# Redesigning a minibinder for GDP-mannose pyrophosphatase

The target is GDP-mannose pyrophosphatase from Puniceicoccales.

Target sequence: MSNPSDEPKPAAWEILSERQVADCKVYRVFEQQARHPIDGREGTFYIMRAPDWVQAIPLTRSGEIILVNQYRFGSRQLSWEVPGGVMDPHDKSPADAAARELVEETGYVGDTGKVLGFSYPNPALQENRTHFVLIENCELVTSQSLDQNEELTVKLVQPEEAIAMARRGEISHTIAVNALFLLEGYLKEQV

Starting binder: VSYEAIRDVAEKYLPSMDEDDREAIIDQAYDAAENGEEDEFLYYFQFYMDEEAYEAFKDLFNQ

Predicted complex (target, then binder):
Amino acid sequence: MSNPSDEPKPAAWEILSERQVADCKVYRVFEQQARHPIDGREGTFYIMRAPDWVQAIPLTRSGEIILVNQYRFGSRQLSWEVPGGVMDPHDKSPADAAARELVEETGYVGDTGKVLGFSYPNPALQENRTHFVLIENCELVTSQSLDQNEELTVKLVQPEEAIAMARRGEISHTIAVNALFLLEGYLKEQV
Amino acid sequence: VSYEAIRDVAEKYLPSMDEDDREAIIDQAYDAAENGEEDEFLYYFQFYMDEEAYEAFKDLFNQ
């Protein structure tokens, strides 16, 4: 019955104050002062605040996943990813946002999306979540609707190949790998 | 909480926001209040608000 250990567990710190130190358009950076609730030590932390993100996991009627390739300024590399973007005020739900991003980026439209879950893109530094939305029975119905500064291409692959690409490092965006992880689990449950 | 009260807060505290976006936020705030989803609304839309706007919506939901 008795527990011989009294080791402390990690505690949630108290946020004492914050101030905005940068506005980078698609995200803002806040400097926070925080205090450990037990020993009273204080620290300064920098937190990125952004709207929630969405990722589409779009399957065609024949079961292929729709991938996009684009240049990412952060990695300075072309990157194969799932379609996705940022929720905006007009999106009624993550599923609506994912469907909007899918048609804008690829021209595909599918069934009403099913939210498979979310993750924190980087919980050490970012407050926002990214939501994963399965969209089945996608068909090409229009052309891409990209901004003038956007450039991306589309590729259809079998889910097994996309997963293999991720295992080989050919898909190296952690969120895209996470999307493929969720897709793999979904497909196993369809058997 | 009434649609008019929500609109008054949005117009006062989000004056530089695009009109279509502001109308979307008003509608979403009303739906949230009707469905008991006020915390979800504040979470999703905090990015579009400075501290004063955020507190105004929070106070509005507490009536």

Every structure and outcome here comes from computation, with nothing measured in an assay.

## Step 1: A24Y+Q28F

In binder helix 2, Ala24 rests against the target's Pro89 and His90, while Gln28 hydrogen-bonds to that loop's backbone at Pro89 and Asp91. Does A24Y+Q28F give the target a stronger partner?

Result: No, a weaker one is predicted, with no reliable pose. Crowding or lost hydrogen bonds could be responsible.

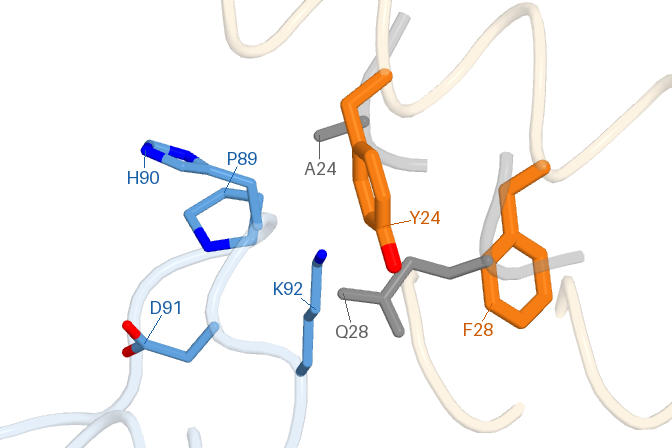
A24Y+Q28F near target Pro89, His90 and Asp91, with old side chains gray, new ones orange and target residues blue. These views use one predicted model apiece and draw its polar contacts as dashes; the text follows the consensus of the predictions, so the two can differ.

## Step 2: Q28W+F47W

Binder Gln28 holds the loop backbone, and Phe47, in helix 3, lies against target Tyr27, Arg28, Arg49, Ala50 and Pro51. Is Q28W+F47W bad news for binding?

Result: Yes, predicted binding falls, and the binder's placement becomes uncertain. Either tryptophan may be too bulky.

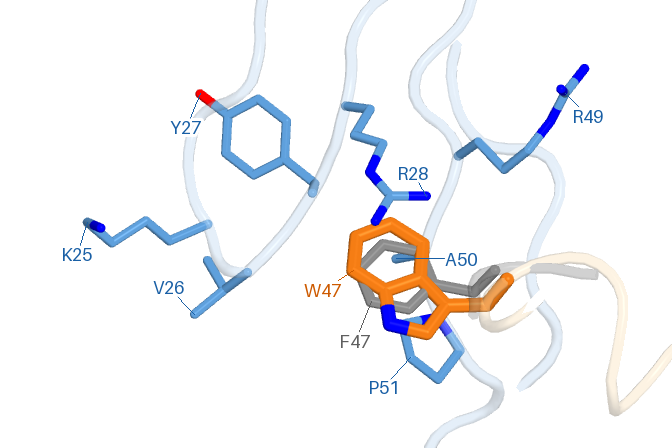
F47W beside target Tyr27, Arg28 and Arg49.

## Step 3: D20S+Q46R

Binder Asp20 only grazes target His90, and binder Gln46 just brushes target Arg28 and Glu127. What happens to binding with D20S+Q46R?

Result: It is predicted to rise, and both substitutions enter the parent sequence, the design that later steps build on. Ser20 hydrogen-bonds to target His90. Arg46 forms a salt bridge with target Glu18 and leans on target Arg49 despite their like charges.

Elsewhere, binder Glu40 gains a salt bridge to target Arg129, and binder Tyr43 trades its hydrogen bonds with target Asp52 and Arg129 for one to the Glu127 backbone. The new polar pairings probably help, though neither substitution can take sole credit.

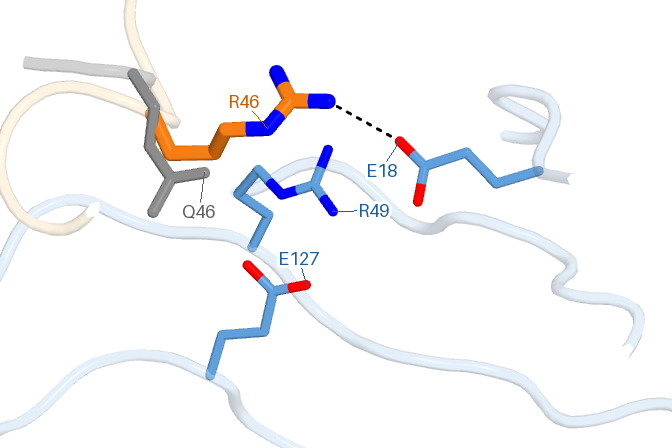
Q46R with target Glu18, Arg49 and Glu127.

## Step 4: A24L+F47I

Binder Ala24 meets target Pro89 and His90, while the binder's Phe47 spans target Val26 to Arg28 and Arg49 to Pro51. Does A24L+F47I make a stronger partner than the parent sequence?

Result: No, a far weaker one is predicted, without a dependable pose. Added bulk at 24 and the missing ring at 47 are both suspects.

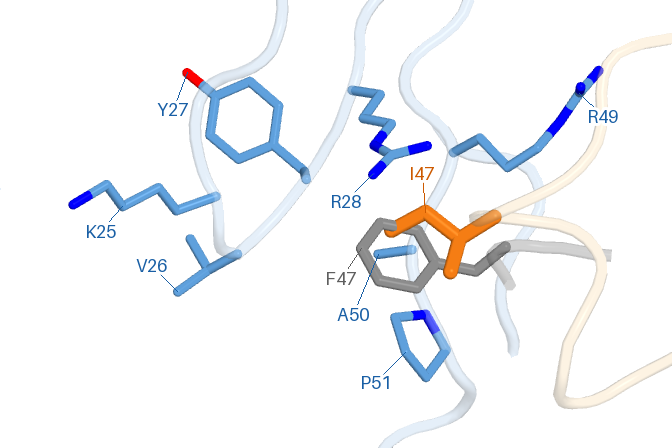
F47I among target Tyr27, Arg28 and Pro51.

## Step 5: A24L

Here only binder Ala24 changes, exchanging its methyl group beside target Pro89 and His90 for a branched chain. Is A24L bad news for binding?

Result: Yes, predicted binding drops sharply, and no trustworthy pose emerges. Leucine alone is enough for a large loss, suggesting that helix 2 sits too close to the loop to accommodate it.

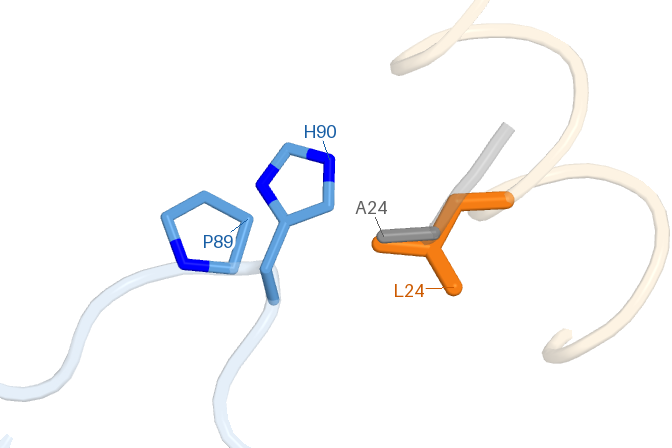
A24L next to target Pro89 and His90.

## Step 6: Y48S

Binder Tyr48, in helix 3, rests on target Pro89. What happens to binding in the Y48S variant?

Result: It is expected to fall, and the pose is uncertain. Aromatic rings pair well with proline, and serine is probably too small to replace that contact.

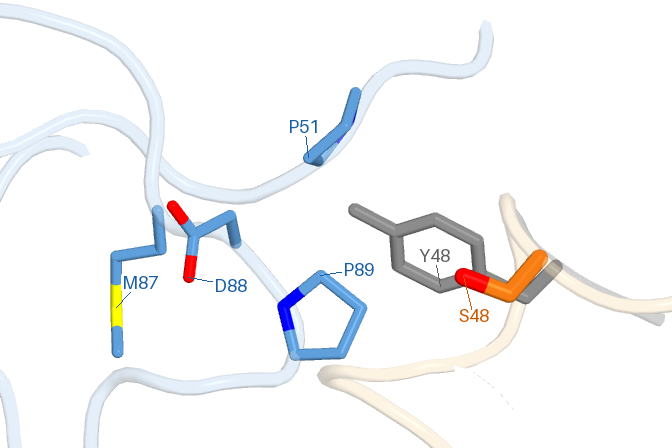
Y48S near target Met87, Asp88 and Pro89.

## Step 7: Y44R

One helical turn away, binder Tyr44 touches target Met87. Does Y44R give the target a stronger partner?

Result: Yes, a far stronger one in the prediction, so Y44R joins the parent sequence. Arg44 keeps the Met87 contact and adds hydrogen bonds to the target backbone at Asp88 and Asp91. Its long side chain likely delivers hydrogen-bond donors to the loop's carbonyls, and its positive charge may suit the acidic surroundings.

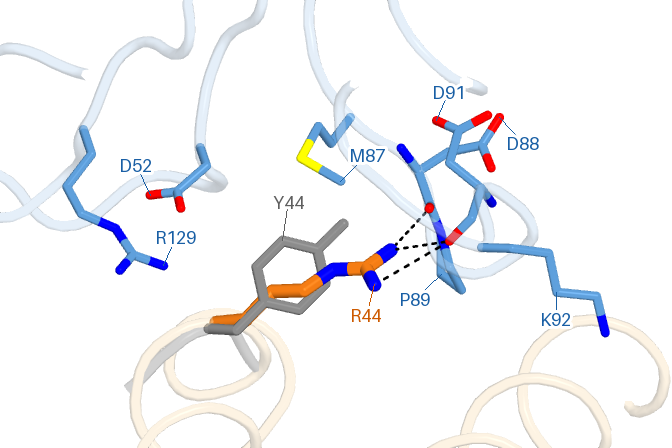
Y44R with target Met87, Asp88 and Asp91.

## Step 8: R44E+F47G

Binder Arg44 bonds to the target backbone at Asp88 and Asp91, and binder Phe47 covers the patch around target Pro51. Is R44E+F47G bad news for binding?

Result: Yes, the computed loss is large, with no convincing pose. Glutamate may be repelled by the acidic loop, while glycine removes the ring and can destabilize a helix. Their effects cannot be separated here.

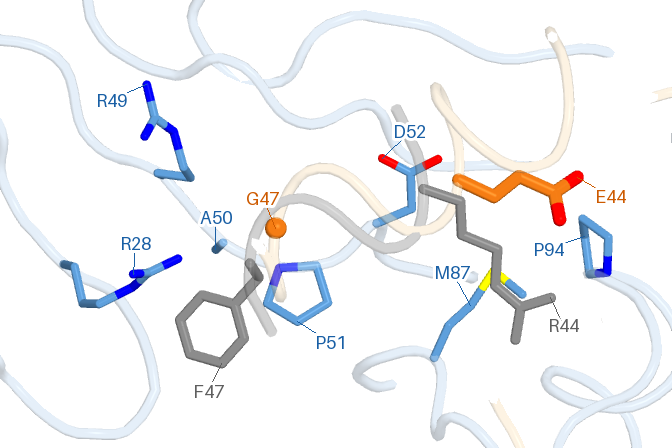
R44E+F47G near target Arg49, Pro51, Asp52 and Met87.

## Step 9: E40L+F47Q

Binder Glu40 pairs with target Arg129, close to the target's like-charged Asp52. Binder Phe47 spans target Val26 to Arg28 and Arg49 to Pro51. What happens to binding with E40L+F47Q?

Result: It is predicted to fall steeply. Leu40 finds no lasting contact. Gln47 retains a backbone hydrogen bond to target Arg28 and still touches Arg49 to Pro51, but loses the packing against Val26 to Arg28. That loss, the missing salt bridge or both probably outweigh a new backbone hydrogen bond from binder Met49 to target Arg28.

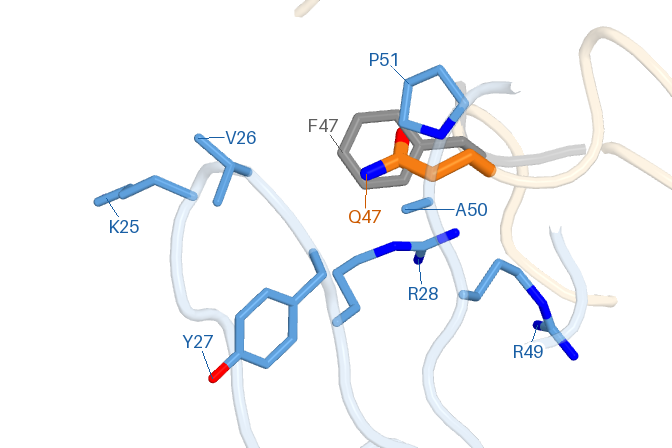
F47Q beside target Tyr27, Arg28 and Arg49.

## Step 10: F47Y

This substitution adds a hydroxyl to binder Phe47, whose ring sits by target Tyr27 and Pro51. Does F47Y make a stronger partner?

Result: No, a roughly equivalent one is predicted, and the parent sequence keeps phenylalanine. Tyr47 gains a hydrogen bond to the target's Lys25 backbone but gives up packing against Val26 and Tyr27. The changes plausibly cancel.

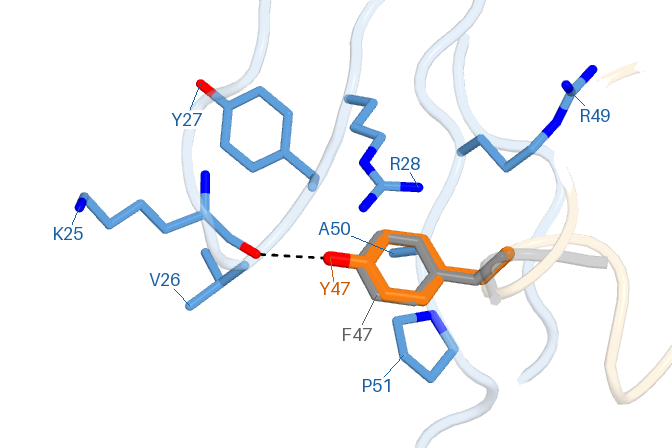
F47Y with target Lys25, Val26 and Tyr27.

## Step 11: R44M+R46Q

Binder Arg44 grips the target backbone at Asp88 and Asp91, and binder Arg46 pairs with target Glu18. Is R44M+R46Q bad news for binding?

Result: Yes, modelled binding weakens. Met44 touches target Asp52 and Met87 but makes no hydrogen bonds to the loop. Gln46 hydrogen-bonds to target Glu127 and, through its backbone, Arg28, but lacks the salt bridge. Together, these contacts seem to be worth less than those of the arginines.

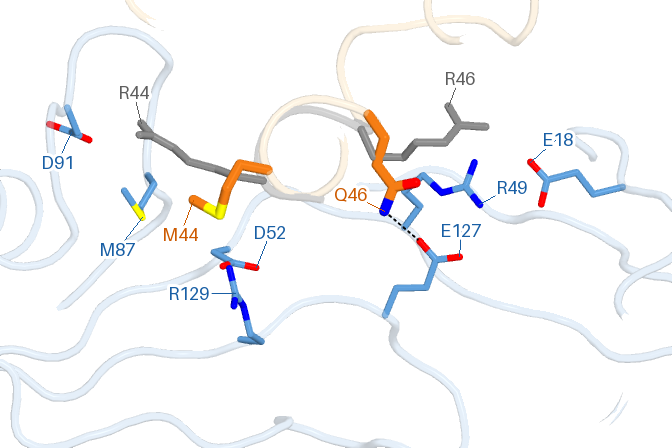
R44M+R46Q with target Glu18, Asp52, Met87 and Glu127.

## Step 12: Q28H+Y43R

Binder Gln28 bonds to the target backbone at Pro89 and Asp91. Binder Tyr43 bonds to the target's Glu127 backbone and lies against Arg129. What happens to binding with Q28H+Y43R?

Result: It is predicted to rise, and the parent sequence takes both substitutions. His28 preserves the loop hydrogen bonds and adds contact with target Lys92. Arg43 forms a salt bridge with target Asp52 while staying against the like-charged Arg129. Either addition could explain the gain.

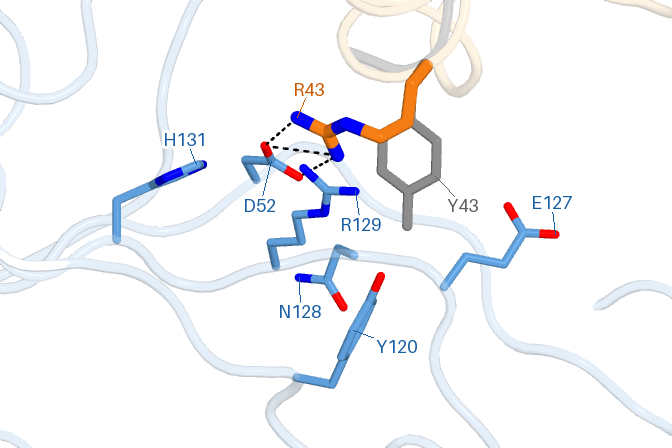
Y43R near target Asp52, Glu127 and Arg129.

## Step 13: D21N

In helix 2, binder Asp21 touches target Pro89 and hydrogen-bonds to His90. Does D21N give the target a stronger partner?

Result: No, predicted binding is about the same, so Asp21 stays. Asn21 makes the same contacts, and binder Ser20 picks up a backbone hydrogen bond to target His90. The negative charge at 21 appears dispensable.

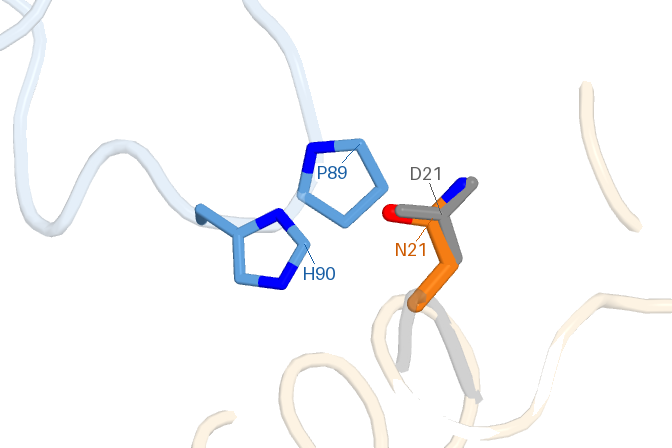
D21N beside target Pro89 and His90.

## Step 14: A24I+F47W

Both substitutions enlarge a binder residue: Ala24 by target Pro89 and His90, and Phe47 by target Tyr27 and Pro51. Is A24I+F47W bad news for binding?

Result: Yes, predicted binding is much weaker. Ile24 still touches the loop and Trp47 even reaches target Lys25, but binder Ser20 loses its hydrogen bond to target His90, and binder Asp21 its contact with Pro89. Given the A24L result, isoleucine may be nudging helix 2 out of position, though tryptophan could also contribute.

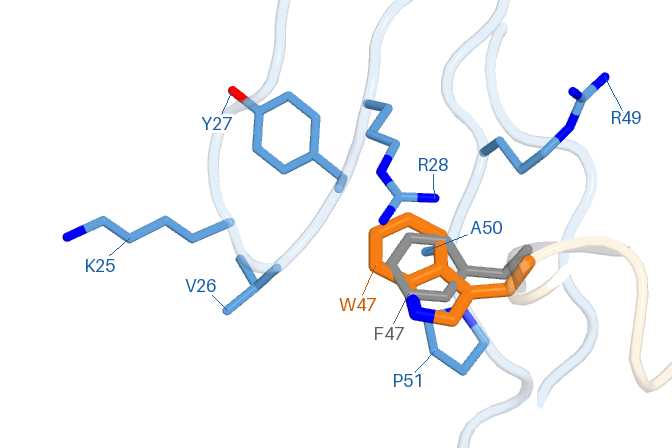
F47W among target Lys25, Tyr27 and Pro51.

## Step 15: D21V+F47V

Binder Asp21 hydrogen-bonds to target His90, and binder Phe47 covers the patch around target Pro51. What happens to binding with D21V+F47V?

Result: It is predicted to drop greatly, leaving no reliable pose to inspect. Valine offers neither a polar side chain at 21 nor a broad ring at 47, and either could matter.

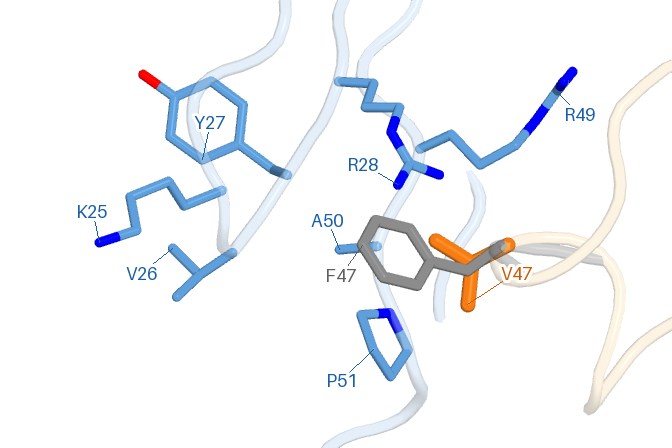
F47V laid onto the earlier design's pose, near target Tyr27, Arg28 and Pro51.

## The final design

The best design carries D20S+Q28H+Y43R+Y44R+Q46R. Its interface is confidently modelled, and its predicted binding is far better than the starting binder's.

Final sequence: VSYEAIRDVAEKYLPSMDESDREAIIDHAYDAAENGEEDEFLRRFRFYMDEEAYEAFKDLFNQ

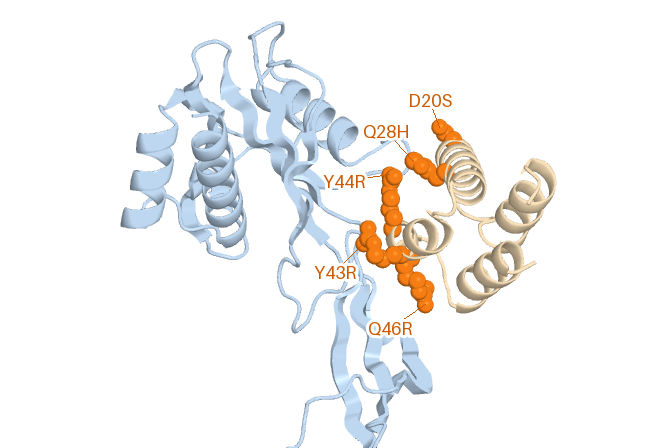
The final complex, with the target pale blue, the binder pale orange and side chains that differ from the start as orange spheres.

## What this target wants

The predictions favor a binder that holds the target's Met87 to Lys92 loop from two helices. From helix 3, arginine at binder position 44 hydrogen-bonds to the loop backbone and gives the clearest single gain, while the binder's aromatic Phe45 and Tyr48 join Ile25 around target Pro89. Along helix 2, the favored pattern is a small alanine at 24, with hydrogen-bonding side chains at 20, 21 and 28.

At binder position 47, phenylalanine or tyrosine suits the patch around target Arg28 and Pro51. The best design also matches charges, pairing binder Glu40, Arg43 and Arg46 with target Arg129, Asp52 and Glu18, respectively, though none of these is tested alone.

The predictions argue against enlarging binder Ala24, shrinking Tyr48 or giving up Arg44. Designs with tryptophan or a nonaromatic residue at 47, or a large aromatic at 28, also fare worse, but always with a second substitution that may share the blame.